The target is sulfur carrier protein ThiS from Bacteroidota.

Target sequence: MTVNVNNQTKSIVDNSTLKALLEQLNLSADGIAIAINNEIIVKGKWGQTQIHNNDHITIIQATQGG

Starting antibody Fv, each chain numbered sequentially: VH: EVQLVESGGGLVQPGGSLRLSCAASGFSISTKDMHWVRQAPGKGLEWVAYILPFAGITYYADSVKGRFTISADTSKNTAYLQMNSLRAEDTAVYYCAREGFGIKDDRVALDYWGQGTLVTVSS VL: DIQMTQSPSSLSASVGDRVTITCRASQSISNLLAWYQQKPGKAPKLLIYSASSLQSGVPSRFSGSRSGTDFTLTISSLQPEDFATYYCQQSFGESWTFGQGTKVEIK

This is the structural model for those sequences.
């Protein structure tokens, strides 16, 4: 299935959860907030939130100093 | 080393206001969700609020909604709890705590805590 | 709110005993449960996250398990420094909640 992530089209496995998508994108950094179709999804629900075809996913990631 | 230091506790009359501060060091609060947790004397822990400072997103316990406001100043690396319309049942030690997060290991928990600051609401 | 029912509220045990504390969630919370230890006059300390994962620096005598909405903290051989109050806590919802605590006392 196809989704939009930060205005970029991505092809993902059907029936993926939000957690599985974030793992596919290799996002492991601190300071991440996620919205699906402009609704914030709290971290505790990422493993159980289903992604649907053509969902608009916004990833907000904080900048870390080194 | 990671440290959290709360300040601003004290004695206040019912209906009064108080602002608590949580000064962080050893990490940037812009990358971490920050929490307040309270404990009334002789009682258990009660979660109060948290903030995602980089996104400005906040959540509150029902017992404090409309009266308390959590905020952060990332330039000062400090989180705040503004407490208004205080009641006797708000008497507690207030802890600030940092959320540790890991997506692969499903870590969502409070890995570092401050020492606490006492708020007493009494006539 | 998701309610966390913790039992027992207190227990007495001897050094070397196996201690088991339970928490039940009022709905599914996946594995998003943590266990904390608190000694008098001190801040809580994280022991277990994600139901069964041991926090760095925590002794291996502590373990956690899950069966559906029932969660268990086990101390395999109680040590003198383990006499404290223990709390479970869910981080699944928008609001977080703690169990009411279990005080572990010297017999």
């Amino acid at each position: 299935m196809t989704v939009n992530v930060n205005n970029q089209t991505k092809s993902i496995v059907d029936n993926s959860t939000l957690k599985a998508l974030l793992e596919q994108l290799n996002l492991s950094a601190d300071g991440i907030a996620i919205a699906i179709n402009n609704e914030i999804i709290v971290k505790g629900k990422w493993g159980q939130t289903q992604i649907h075809n053509n969902d608009h996913i916004t990833i907000i990631q904080a900048t870390q100093g080194g | 080393e990671v440290q959290l230091v709360e300040s601003g506790g004290g004695l206040v009359q019912p209906g009064g206001s108080l602002r608590l501060s949580c000064a962080a060091s050893g990490f940037s609060i812009s990358t971490k969700d920050m929490h307040w947790v309270r404990q009334a004397p002789g009682k258990g822990l009660e979660w109060v609020a948290y903030i995602l400072p980089f996104a400005g997103i906040t959540y509150y316990a029902d017992s404090v909604k409309g009266r308390f406001t959590i905020s952060a100043d990332t330039s000062k690396n400090t989180a705040y709890l503004q407490m208004n319309s205080l009641r006797a049942e708000d008497t507690a030690v207030y802890y600030c705590a940092r959320e540790g997060f890991g997506i692969k290991d499903d870590r969502v928990a409070l890995d570092y805590w401050g020492q606490g600051t006492l708020v007493t609401v009494s006539s | 709110d998701i309610q966390m029912t913790q039992s027992p509220s207190s227990l007495s045990a001897s050094v070397g005993d196996r201690v088991t504390i339970t928490c039940r969630a009022s709905q599914s919370i996946s594995n998003l449960l943590a266990w904390y230890q608190q000694k008098p006059g001190k801040a809580p300390k994280l022991l277990i996250y994600s139901a069964s994962s041991l926090q760095s620096g925590v002794p291996s005598r502590f373990s956690g398990s899950r069966s559906g909405t029932d969660f268990t903290l086990t101390i395999s051989s109680l040590q003198p420094e383990d006499f404290a109050t223990y709390y479970c806590q869910q981080s699944f919802g928008e609001s977080w909640t703690f169990g009411q605590g279990t005080k572990v006392e010297i017999k």

All structures and binding outcomes here are predicted, and none is measured.

The first variant makes heavy F101Y and light S30R in the starting design, the initial reference. Heavy F101 rests against target K43 and W46, and light S30 against target Q48. Predicted affinity is about the same, so neither edit is kept. The tyrosine retains both contacts and adds target A29. The arginine meets target G47 but lies near target K19, where repulsion may offset any gain.

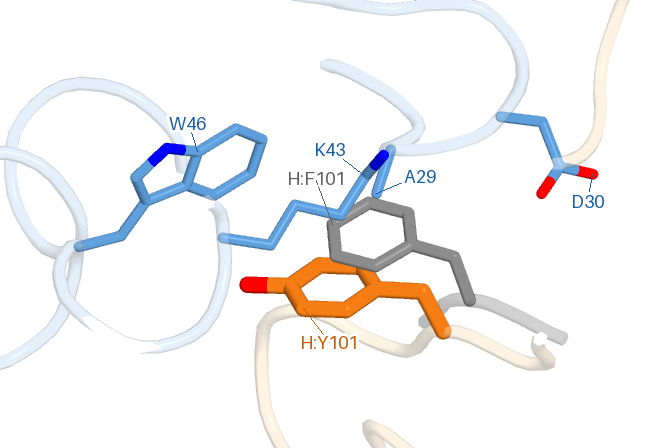
Heavy F101Y, old side chain gray and new orange, with target A29, D30, K43 and W46 in blue. These views use one predicted model apiece and draw its polar contacts as dashes; only those that persist from model to model count as bonds in the text.

Next come heavy S28T and T31G. S28 has no stable partner, while T31 hydrogen-bonds to target G31, backbone to backbone, and touches target Q64. Predicted binding is essentially unchanged, and the reference stays. Glycine loses the Q64 contact but keeps the hydrogen bond, which needs no side chain.

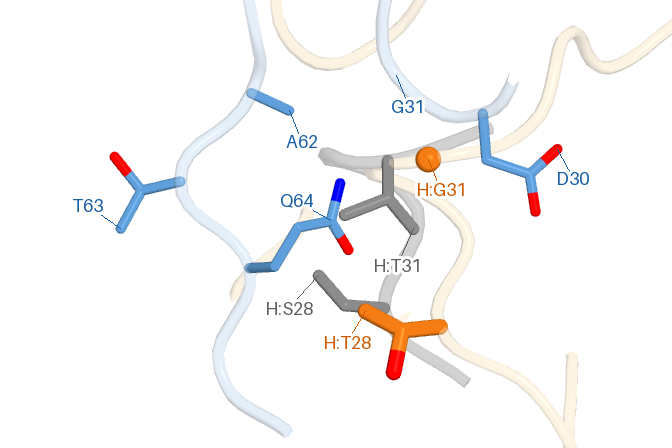
Heavy T31G and S28T with target D30, G31, A62, T63 and Q64.

Heavy I103L is paired with light F92H. The isoleucine contacts target K19 and W46, and the phenylalanine covers target G44 and K45. The pair is predicted to impair binding and is dropped. Leucine lies against target L22, E23 and W46, while histidine trades its predecessor's packing for a hydrogen bond to target Q48, possibly a poor exchange.

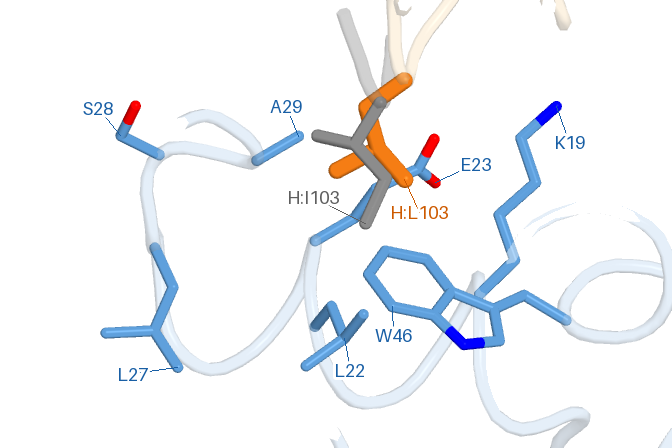
Heavy I103L with target K19, L22, E23, L27, S28, A29 and W46.

Heavy S30R and light G93N replace residues that only graze the target, the serine at A62 and T63, the glycine at V42 and K45. Predicted affinity is higher, and this variant becomes the reference. The arginine hydrogen-bonds to target T63. The asparagine remains marginal, but its neighbors engage target K45, light F92 through a backbone hydrogen bond and light E94 through a salt bridge. These gains may outweigh the contacts lost by heavy F54 and I57 with target A33 and I40.

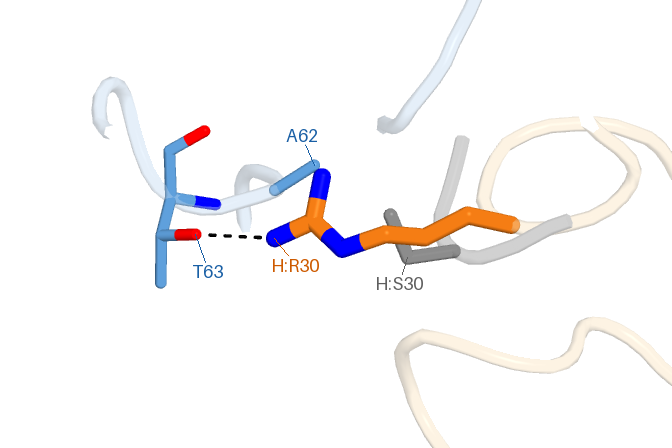
Heavy S30R with target A62 and T63.

Heavy S28T returns with light L32I. The serine lacks a lasting contact, and the leucine sits against target G44. The edits are predicted to improve binding, and both carry forward. Their own contacts are unchanged, but heavy I103 reaches target A29 and the heavy K104 backbone hydrogen-bonds to target K19. The benefit may be indirect and cannot be assigned to either edit.

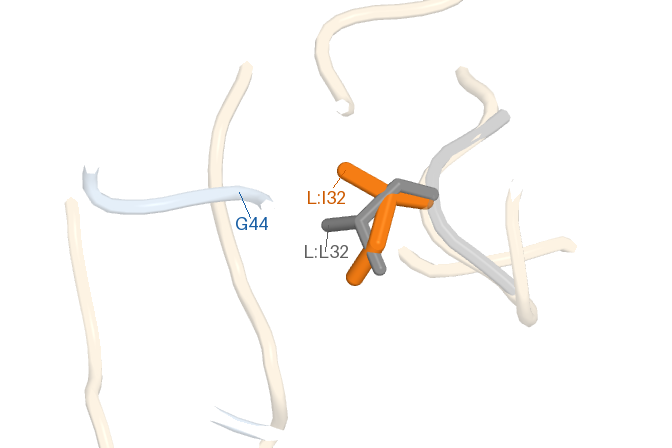
Light L32I with target G44.

Heavy R30K and E99D both preserve charge. R30 hydrogen-bonds to the target T63 backbone, and E99 brushes target K43. With predicted affinity about level, the reference stands. Lysine keeps the bond and adds contacts with target T63 and A62, while the shorter aspartate has no stable partner. Loss of the salt bridge from light E94 to target K45 may cancel the gains.

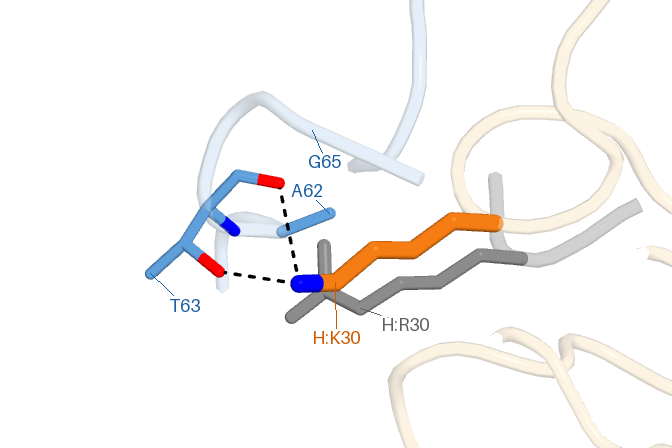
Heavy R30K with target A62, T63 and G65.

Heavy D33T and L52M alter an aspartate salt-bridged to target K43 and a leucine skimming target I32 and A33. Predicted binding hardly moves, and neither is adopted. Methionine stays peripheral. Threonine hydrogen-bonds to K43 while heavy E99 takes over the salt bridge, suggesting that one acid can cover for the other.

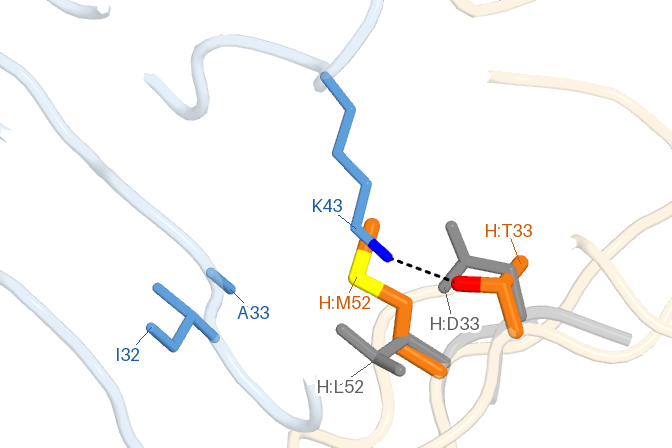
Heavy D33T and L52M with target I32, A33 and K43.

Another variant combines heavy T31S and F54H. T31 holds target G31, and F54 lies across target G31, I32, I60, Q61 and A62. Predicted affinity is far lower, so the reference is retained. The complex cannot be modelled reliably, leaving the new contacts unknown. Since glycine was tolerated at heavy 31, the likelier cause is a polar histidine on a largely nonpolar patch.

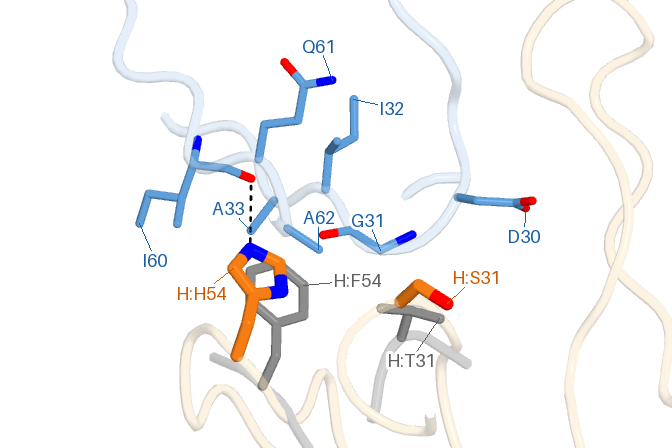
Heavy F54H and T31S with target D30, G31, I32, A33, I60, Q61 and A62.

Heavy F54L changes the ring on that same patch, and heavy I103V shortens a residue touching target A29 and W46. Together they are predicted to impair binding and are discarded. Leucine keeps target G31, Q61 and A62 but loses I32 and I60, and valine makes only glancing contacts. Both may be too small for their sites.

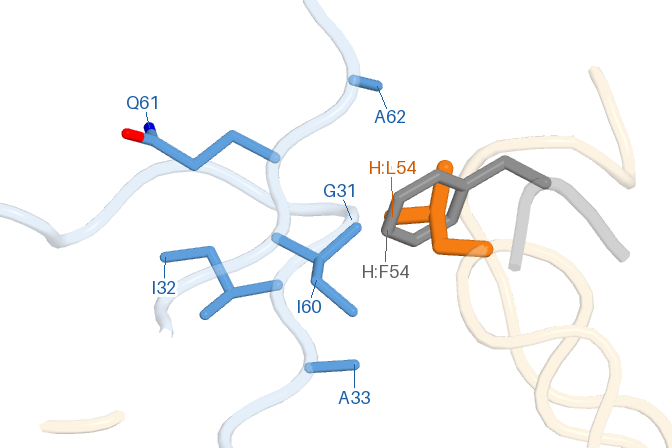
Heavy F54L with target G31, I32, A33, I60, Q61 and A62.

Heavy L52F comes with heavy F101L. L52 lightly touches target I32 and A33, and F101 contacts target A29, K43 and W46. Predicted affinity is lower, and the reference holds. The new phenylalanine covers target G31, I32 and A33 while heavy F54 loses G31 and I32, so the rings may compete. The new leucine meets only target D30.

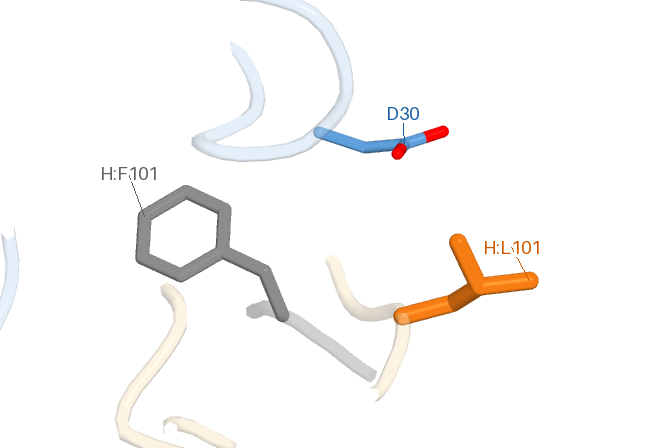
Heavy F101L with target D30, the old binder overlaid on the new pose.

Heavy D106K reverses a charge paired with target K19. Alongside it, light F92N replaces a residue that covers target G44, K45 and Q48 and bonds to the K45 backbone. The variant is predicted to impair binding severely and is set aside. No dependable pose emerges, but repulsion from K19 and lost aromatic packing are both plausible causes.

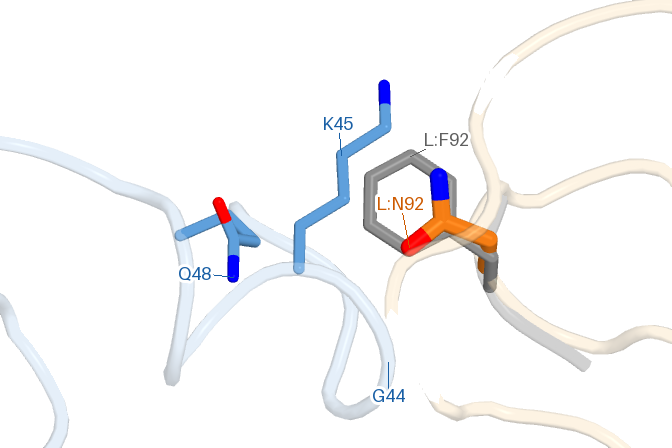
Light F92N with target G44, K45 and Q48, the variant overlaid on the reference pose.

Heavy D106Q neutralizes the same partner of target K19, and light S91H enlarges a residue grazing target G44. Predicted affinity is much lower, and neither edit is kept. The binder's placement is again uncertain. Losing the salt bridge would fit both D106 variants, although the histidine could also crowd the interface.

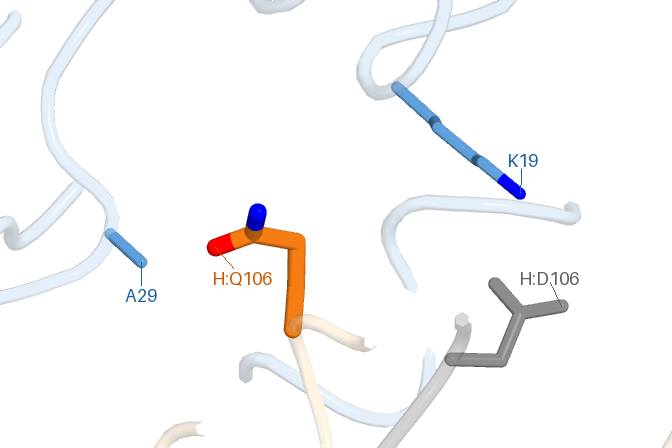
Heavy D106Q with target K19 and A29, the variant overlaid on the reference pose.

Heavy F101T is combined with light S91E. The phenylalanine lies against target A29, K43 and W46, and the serine just reaches target G44. This pair is predicted to improve binding and gives the new reference. Threonine keeps only K43, and glutamate still just skims G44. Elsewhere, heavy K32, D33 and I57 gain packing with target D30, K43 and I40, respectively. A smaller residue may let the surfaces settle closer, though the leucine variant shows no such benefit, or the acid may suit the nearby target lysines. The contacts do not settle which.

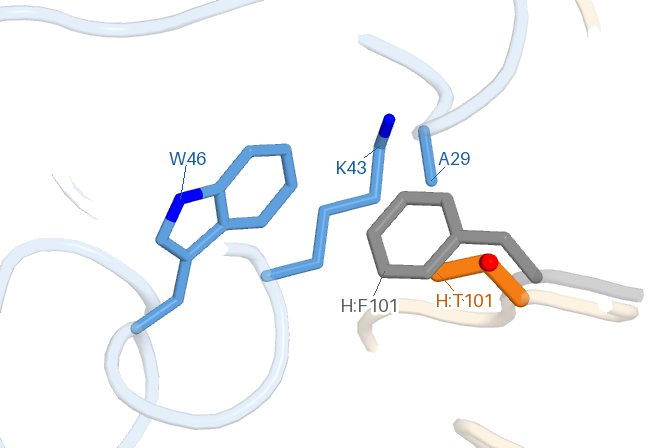
Heavy F101T with target A29, K43 and W46.

Heavy E99Q accompanies light F92N. The glutamate brushes target K43, and the phenylalanine spans target G44, K45 and Q48. Predicted affinity is far lower, leaving the reference in place. Glutamine stays marginal, asparagine retains only a faint touch on K45, and light S30 loses its hydrogen bond to Q48. Removing the ring probably loosens this region, though the lost charge may contribute.

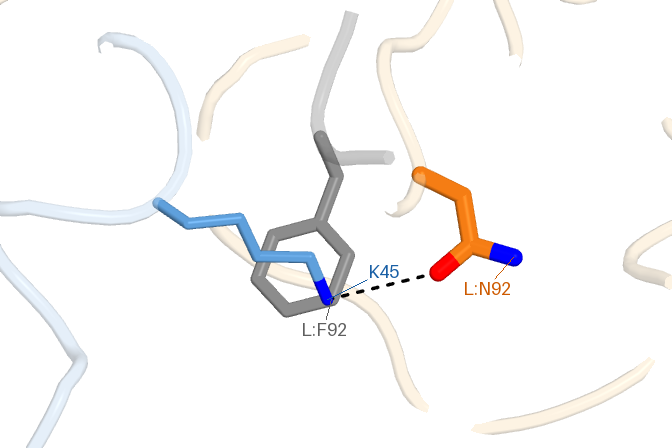
Light F92N with target K45, the old binder overlaid on the new pose.

Light I32Y and W96L change an isoleucine resting on target G44 and a tryptophan grazing target V42. They are predicted to impair binding greatly and are not retained. Without a trustworthy pose, contacts cannot explain this. Tyrosine may be too bulky, or the tryptophan may support the antibody's loops.

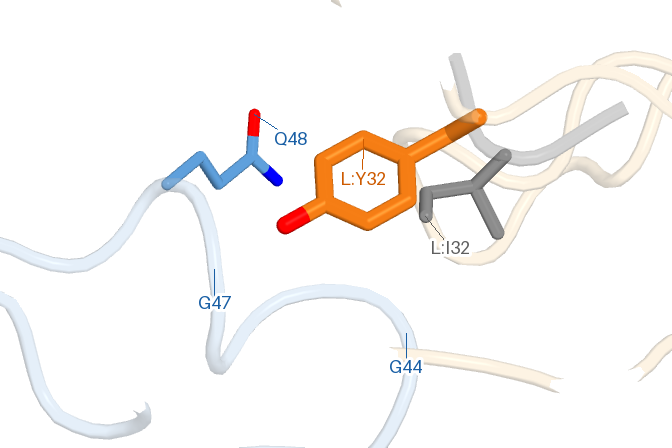
Light I32Y with target G44, G47 and Q48.

Heavy K32N joins light F92W. The lysine forms a salt bridge with target D30, and the phenylalanine contacts target G44, K45 and Q48. Predicted affinity is lower, so both edits are dropped. Asparagine finds no steady partner, while tryptophan holds K45 but loses G44 and Q48. Either loss could be responsible.

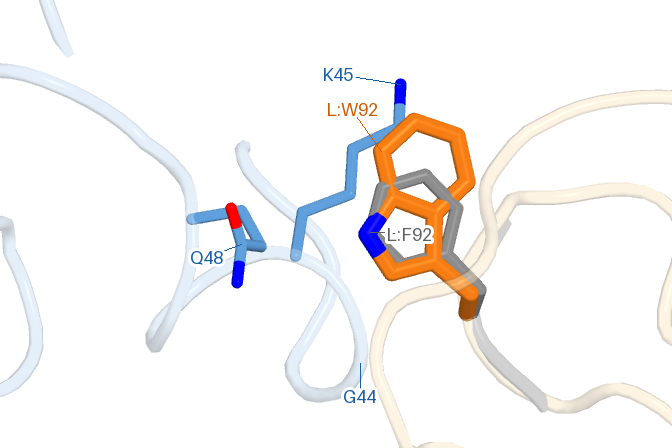
Light F92W with target G44, K45 and Q48.

The best design carries heavy S28T, S30R and F101T with light L32I, S91E and G93N. Its interface is confidently modelled, and its predicted affinity is far higher than at the start.

Final sequence: VH: EVQLVESGGGLVQPGGSLRLSCAASGFTIRTKDMHWVRQAPGKGLEWVAYILPFAGITYYADSVKGRFTISADTSKNTAYLQMNSLRAEDTAVYYCAREGTGIKDDRVALDYWGQGTLVTVSS VL: DIQMTQSPSSLSASVGDRVTITCRASQSISNILAWYQQKPGKAPKLLIYSASSLQSGVPSRFSGSRSGTDFTLTISSLQPEDFATYYCQQEFNESWTFGQGTKVEIK

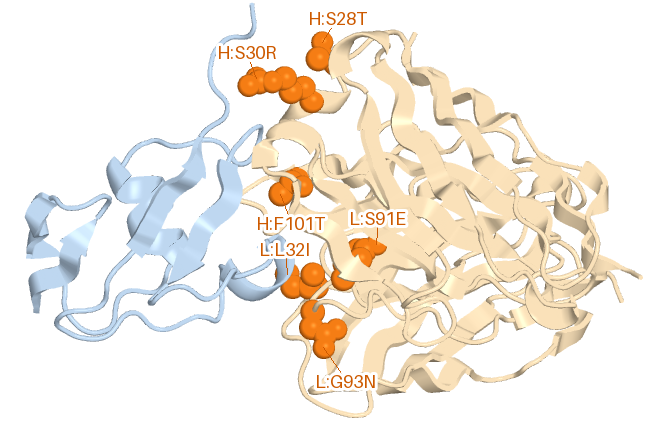
The final complex, target pale blue and binder pale orange, with side chains that differ from the start as orange spheres.

The predictions favor phenylalanine at heavy 54, over target I32 and I60, and at light 92, over target G44 and K45. They also favor isoleucine at heavy 103, beside target W46, and an aliphatic side chain at light 32. Complementary charges surround this packing: heavy D106 with target K19, heavy K32 with target D30, heavy D33 or E99 with target K43, and light E94 with target K45. Arginine or lysine at heavy 30 reaches target T63, and heavy 101 can be threonine, at least alongside light E91.

The predictions disfavor replacing either phenylalanine, removing the charge at heavy 106 or 32, adding a ring at heavy 52 or light 32, and shrinking light W96. Because the edits come in pairs, each of these single-position preferences remains an inference.